Target, a bacterial antibiotic biosynthesis monooxygenase family protein: MIRIAYKWKVQKSNQEKFKTAWAKATSKIRASKNGARGSVLLHSHQDSTEFLTIARWDTIESWQQFWKSPLKKEMQPMHDIAERLSVDVFEEIEDFTI

Starting nanobody, numbered sequentially along the chain: QVQLVESGGGLVQPGGSLRLSCAASGSDFSMNNMGWYRQAPGKQRELVAHITSRGRTKYADSVKGRFTISRDNAKNTVYLQMNSLKPEDTAVYYCNENIFSPGSRLTPELRGFISWGQGTQVTVSS

Backbone model:
């Protein structure tokens, strides 16, 4: 299992639209049965224009195939109103959350 | 599948100008970070300029003030305006497309997220 951390800059006037676009994109991508395991949306307490989305994927390969597929266009509405500042890839080792 | 095609290279005298173009196909251009790199004979490929999907730019120190990167998302094209050209600017210029931040260190597994064009030759000679 891997985690993909996307950092976003979202102007205040677009933040409700961004949350809606993220929810719609996440629902469609997860439903595709292509190794997507969903996403979490986080809003920074230190910079009100900064959001973090963390996607869970089965493998780097499954995530790469998504970016090579037409399905990546489901993320276009987020990119229309926000800037992706960084993409960081992590291997999931342990999860002790409840 | 992303395909990148560079054009606009050629022979120019010192002090001259060229405008390079890179047309992208098979990709959603507006989600991509784009960059120009160059490689002179016997040297490593180096970053010249990059532009994010929202238009933020970064330049190599050797080209600041002389080169300008821009993008036209409606045409799926990125440009490099090169002014005040010098003999040391002679190289093959490559366009790339990347989802990661410029300068990110990538493991081999992640390098497949980078697309490269075939290059266009720029020659600056008197």
């Amino acid at each position: 299992m891997i985690r993909i951390a996307y950092k976003w800059k979202v102007q205040k006037s677009n933040q409700e639209k961004f949350k809606t676009a993220w929810a719609k994109a996440t629902s469609k991508i997860r439903a595709s049965k292509n190794g997507a395991r969903g996403s979490v949306l986080l809003h920074s307490h230190q910079d009100s224009t900064e959001f973090l989305t963390i996607a869970r994927w089965d493998t780097i390969e499954s995530w790469q195939q998504f970016w090579k597929s037409p399905l990546k266009k489901e993320m276009q509405p987020m990119h229309d109103i926000a800037e992706r500042l960084s993409v960081d890839v992590f291997e999931e080792i342990e999860d002790f959350t409840i | 599948q992303v395909q990148l095609v560079e054009s606009g290279g050629g022979l120019v005298q010192p002090g001259g100008s060229l405008r390079l173009s890179c047309a992208a196909s098979g990709s959603d251009f507006s989600m991509n970070n784009m960059g120009w790199y160059r490689q002179a004979p016997g040297k490593q490929r180096e970053l010249v300029a990059h532009i994010t999907s929202r238009g933020r730019t970064k330049y190599a120190d050797s080209v600041k003030g002389r080169f300008t990167i821009s993008r036209d998302n409606a045409k799926n094209t990125v440009y490099l305006q090169m002014n005040s050209l010098k003999p040391e600017d002679t190289a093959v210029y490559y366009c790339n497309e990347n989802i990661f931040s410029p300068g990110s260190r990538l493991t081999p597994e992640l390098r497949g997220f980078i697309s490269w064009g075939q290059g266009t030759q720029v020659t600056v000679s008197s």

All structures here are computed models, so every binding outcome is a prediction and not a measurement.

## Trial 1: M31N

The starting design is the first reference. Its CDR1 residue M31 lies against target K72, M75, Q76 and H79, with a backbone hydrogen bond to R84. If M31N is introduced, the predicted verdict is no real change. Asparagine keeps the backbone bond and H79 contact, and hydrogen bonds to Q76 while binder S30 stops doing so. New polar contacts, including a salt bridge from binder D28 to target K72, may offset the lost packing.

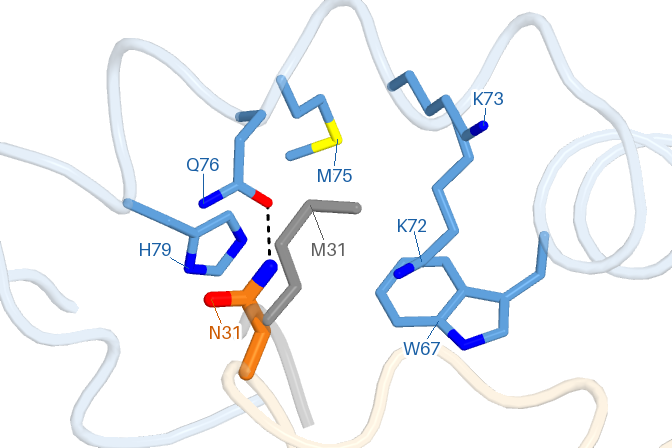
M31N near target K72, M75, Q76 and H79, with the old side chain gray, the new one orange and target residues blue. These views use one predicted model apiece and draw its polar contacts as dashes; a bond that most other predictions lack is treated as absent in the text.

## Trial 2: S27P

S27 in CDR1 only grazes target K72. With S27P in place, predicted binding stays level. Proline rests against target K73, a peripheral contact that seems to add little.

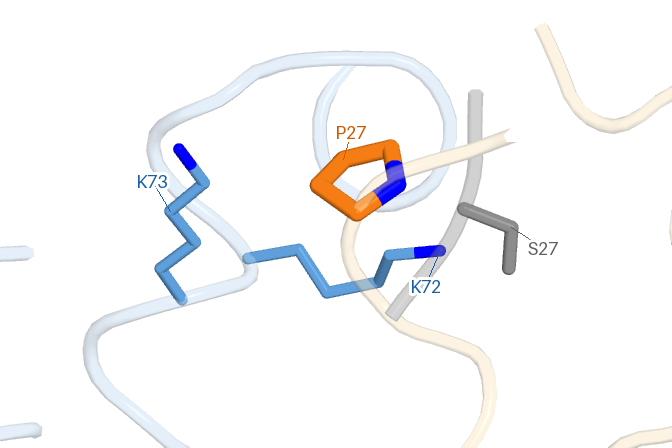
S27P beside target K72 and K73.

## Trial 3: S30R and T52R

S30 in CDR1 hydrogen bonds to target Q76, and T52 in CDR2 to target E83. The S30R/T52R mutant should bind much as the reference does. R30 lies along Q76 and forms a salt bridge with target D80, while R52 bonds to the target's L85 backbone. These may simply replace the bonds given up.

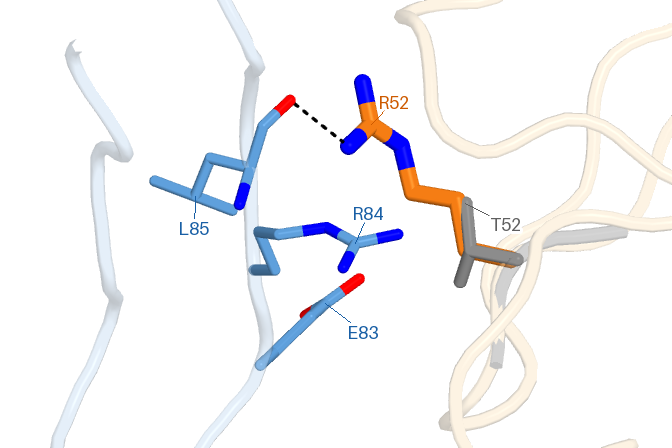
T52R near target E83, R84 and L85.

## Trial 4: R54S

R54 in CDR2 hydrogen bonds to the backbone of target D80 and leans on E83. After R54S, the binder is predicted to gain affinity over the reference. Serine hydrogen bonds directly to E83, while binder T52 loses its bond to that residue. Since binder R56 already pairs with E83, a small hydroxyl may suit this spot better than another long, flexible cation. R54S joins the reference.

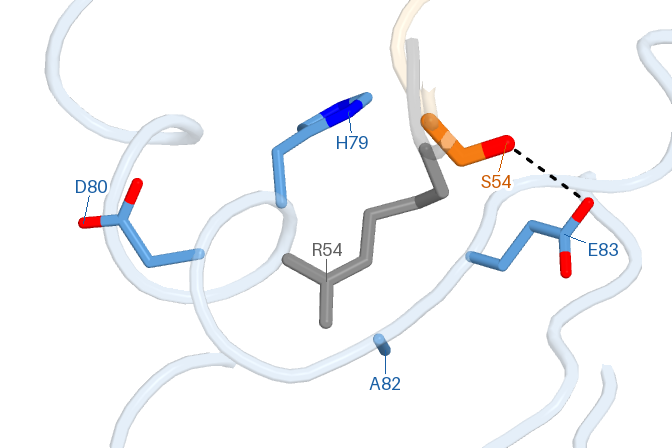
R54S near target D80 and E83.

## Trial 5: I99V

I99 in CDR3 sits against target W63 and W67, and its backbone bonds to R84. I99V is expected to leave affinity intact. Valine keeps all of these contacts, suggesting that isoleucine's extra carbon is dispensable.

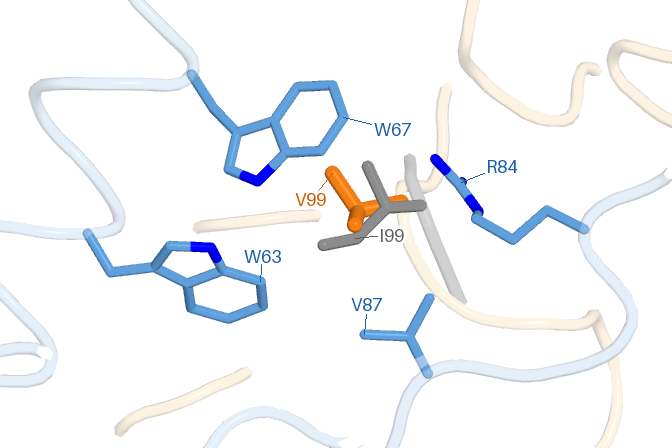
I99V among target W63, W67, R84 and V87.

## Trial 6: S30G

Binder S30 hydrogen bonds to target Q76. The S30G variant should bind about as well as the reference. Glycine makes no lasting contact, though binder N32 and I99 pick up interactions with target R84. Either these compensate, or the serine's bond is worth little.

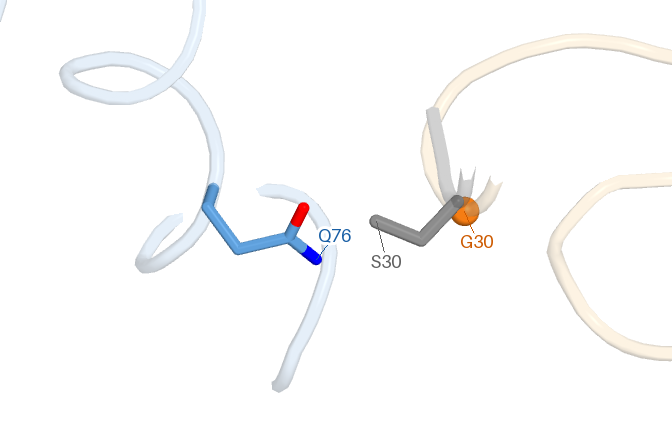
S30G beside target Q76.

## Trial 7: G112R

G112 in CDR3 hydrogen bonds through its backbone to target Q64. If G112R is introduced, the models indicate essentially no change in binding. The bond survives and the arginine side chain finds no partner, so the main chain probably does the work here.

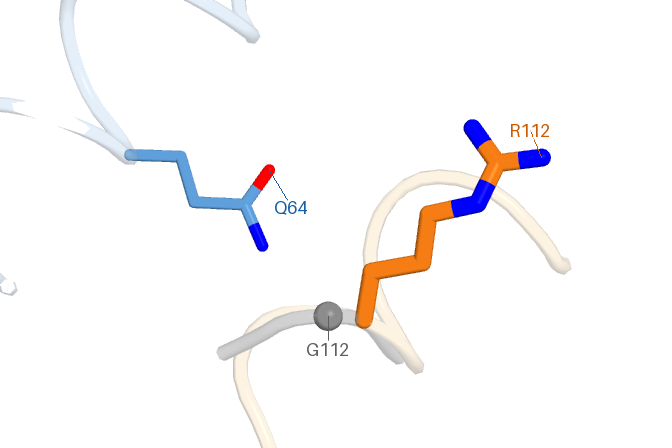
G112R beside target Q64.

## Trial 8: L110V

L110 in CDR3 covers target I60 and V89. With L110V in place, computed binding holds steady. Valine reaches the same residues, so this hydrophobic patch apparently accepts a shorter aliphatic side chain.

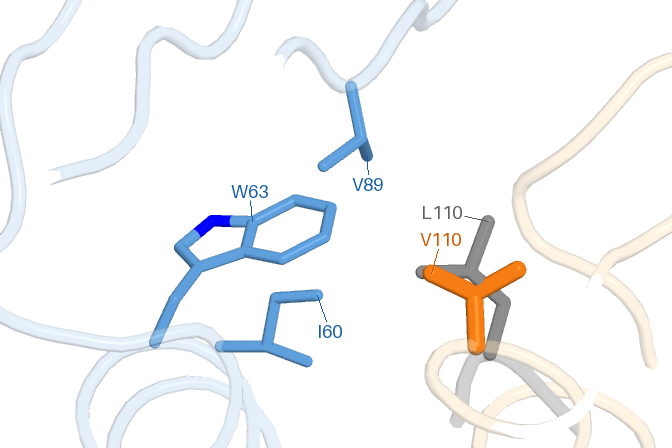
L110V near target I60, W63 and V89.

## Trial 9: D28S

D28 in CDR1 brushes target K72 and K73. The D28S mutant should bind just about as the reference does. Serine settles against K72, and the tolerated loss of charge suggests that aspartate gains little from the nearby lysines.

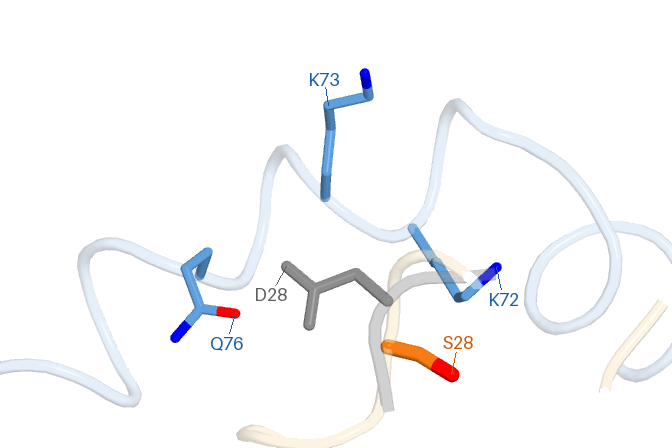
D28S near target K72, K73 and Q76.

## Trial 10: F113Y

F113 in CDR3 nestles against target W63, Q64 and W67. After F113Y, the binder is predicted to be on a par with the reference. Tyrosine leaves both tryptophans and contacts target I60, E61 and Q64, while binder G112 loses its bond to Q64. The hydroxyl may steer the ring toward more polar surroundings, trading one arrangement for a comparable one.

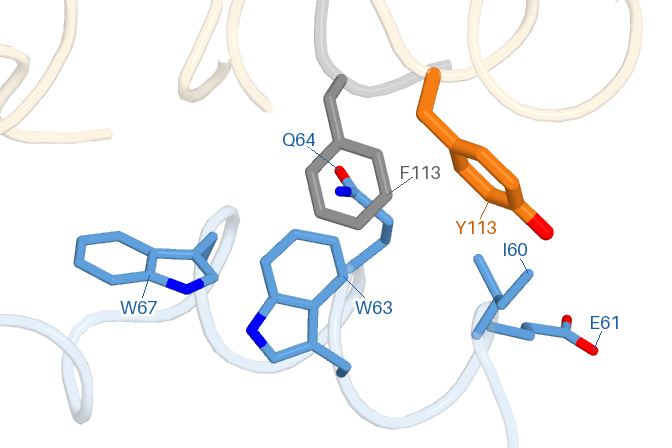
F113Y among target I60, E61, W63, Q64 and W67.

## Trial 11: D28N and S101N

Binder D28 is only loosely in touch with target K72 and K73, and S101 in CDR3 has no stable partner. Together, D28N and S101N are expected to raise affinity. N28 lies against K72, N101 hydrogen bonds to the backbone of target L85, and binder I99 gains contact with target R84 and V87. An amide bonding to that strand could steady CDR3, but neither substitution is tested alone, so the credit stays with the pair. Both join the reference.

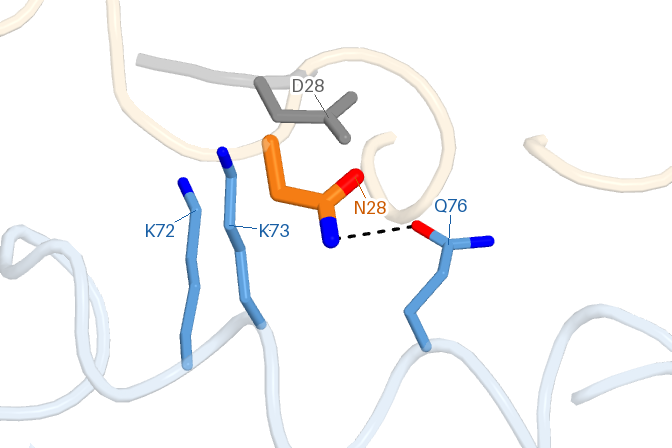
D28N near target K72, K73 and Q76.

## Trial 12: M31I

Binder M31 now contacts target W67, K72, M75, Q76 and H79, and retains its backbone bond to R84. The M31I variant should bind less tightly than the reference. Isoleucine keeps everything except M75. That loss is unlikely to be the whole explanation, because asparagine also lacks this contact and is tolerated in the starting design. Isoleucine's branching next to the backbone may fit poorly against the target helix.

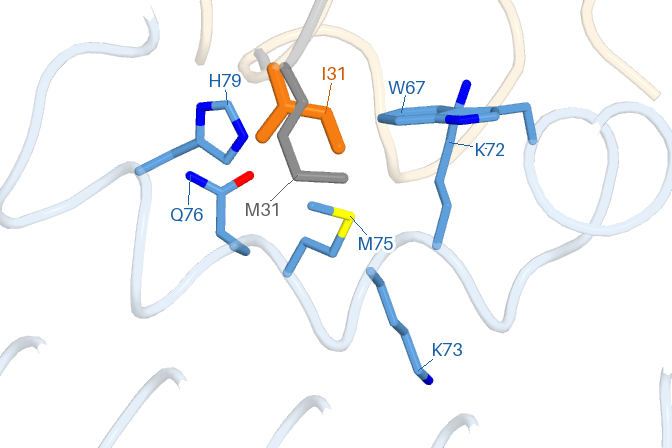
M31I among target W67, K72, M75, Q76 and H79.

## Trial 13: N28D and M31I

Binder N28 rests against target K72, while M31 spans W67, K72, M75, Q76 and H79. If N28D and M31I are introduced, the predicted verdict is weaker binding. D28 makes a backbone bond to K72 and touches K73, and binder S27 and E97 add a hydrogen bond and a salt bridge to K72. I31 again misses M75. Since M31I is unfavorable alone, it is the likely cause, and the added polar contacts do not rescue it.

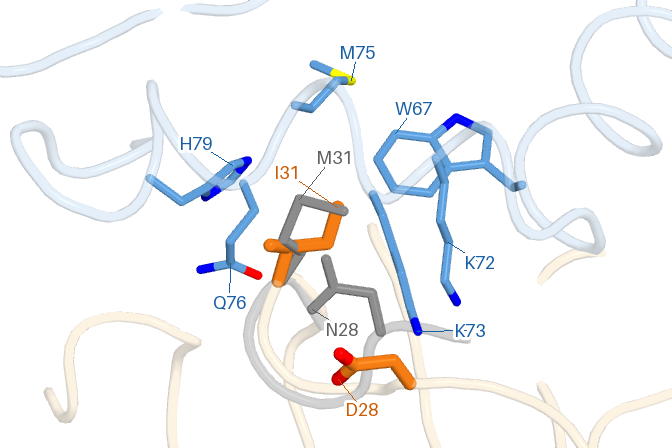
M31I and N28D near target K72, K73, M75 and Q76.

## Trial 14: N32F

N32 in CDR1 touches target W67. With N32F in place, predicted binding rises sharply. Phenylalanine contacts both W67 and K72, and binder S27 gains a hydrogen bond to K72. An aromatic ring can probably bury the tryptophan surface and the lysine's aliphatic stem far better than a small polar amide can. N32F joins the reference.

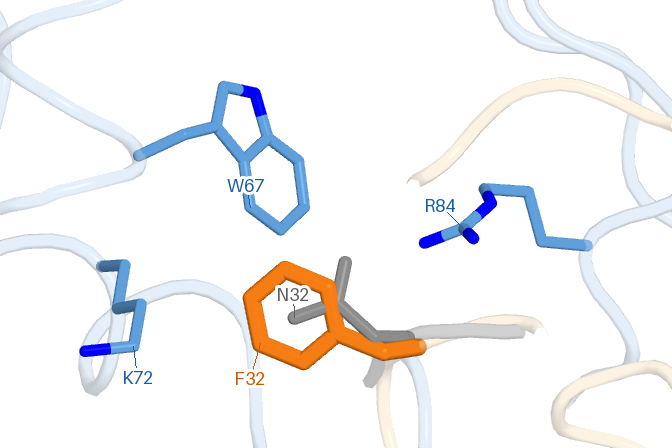
N32F near target W67, K72 and R84.

## Trial 15: F32W

Binder F32 lies against target W67 and K72. The F32W mutant should bind about as avidly as the reference. Tryptophan has the same partners, which suggests that the site has room for a larger ring but that phenylalanine already supplies the useful coverage. F32 stays.

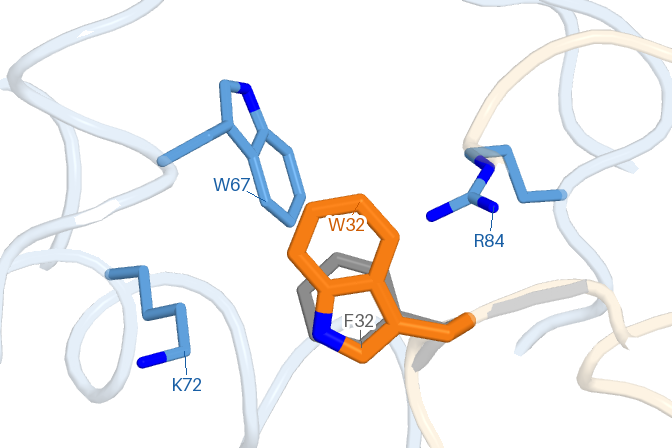
F32W near target W67, K72 and R84.

## Trial 16: N28D and M31I with F32 present

Binder N28 now contacts target K72 and K73 and hydrogen bonds to Q76, while M31 touches K72, M75, Q76 and H79. After N28D and M31I, the binder is predicted to show a large loss in affinity relative to the reference. D28 only skims its neighbors, without the Q76 bond. I31 touches W67 but misses M75, and binder S27 loses its bond to K72.

The penalty is larger than in trial 13, perhaps because CDR1 now has a closer fit to disrupt. The share due to each substitution is unresolved.

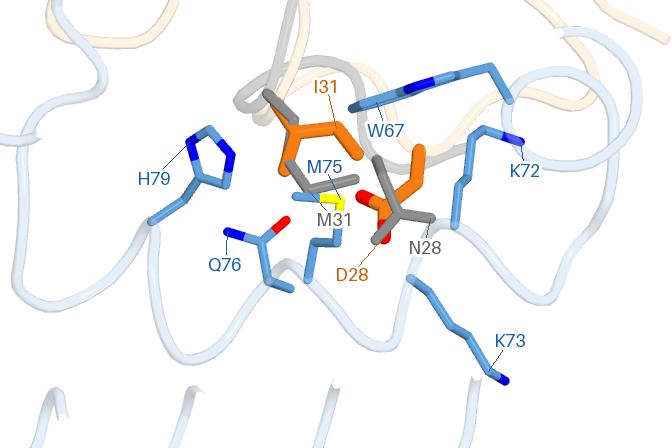
M31I and N28D near target W67, K72, K73, M75 and Q76.

## What the predictions favor

The best design comes from trial 14. It carries D28N, N32F, R54S and S101N, and is predicted to bind far better than the start, with a confidently modeled interface.

Final sequence: QVQLVESGGGLVQPGGSLRLSCAASGSNFSMFNMGWYRQAPGKQRELVAHITSSGRTKYADSVKGRFTISRDNAKNTVYLQMNSLKPEDTAVYYCNENIFNPGSRLTPELRGFISWGQGTQVTVSS

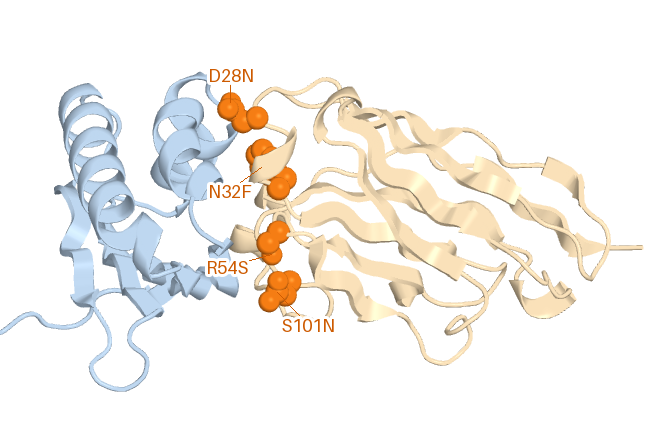
The final complex, with the target pale blue, the binder pale orange and side chains that differ from the start as orange spheres.

The predictions favor an aromatic residue, phenylalanine or tryptophan, at binder position 32 against target W67 and K72. Next to it, methionine at 31 reaches target M75 and bonds through its backbone to R84. Asparagine is tolerated there in the starting design, but isoleucine is best avoided.

In CDR3, binder I99, F100, L110 and F113 cover the hydrophobic surface formed by target I60, W63, W67, V87 and V89. Aliphatic side chains suit 99 and 110, where valine also serves, and phenylalanine or tyrosine suits 113. F100 is never varied.

At the polar edges, the models prefer serine to arginine at binder 54, hydrogen bonding to target E83 beside the salt bridge from binder R56. They also favor asparagines at 28 and 101 as a pair, although N101's bond to target L85 does not persist in the final model. The substitutions tried at 27, 30, 52 and 112 bring no predicted gain, so an extra charge or salt bridge is not in itself a reason to expect tighter binding.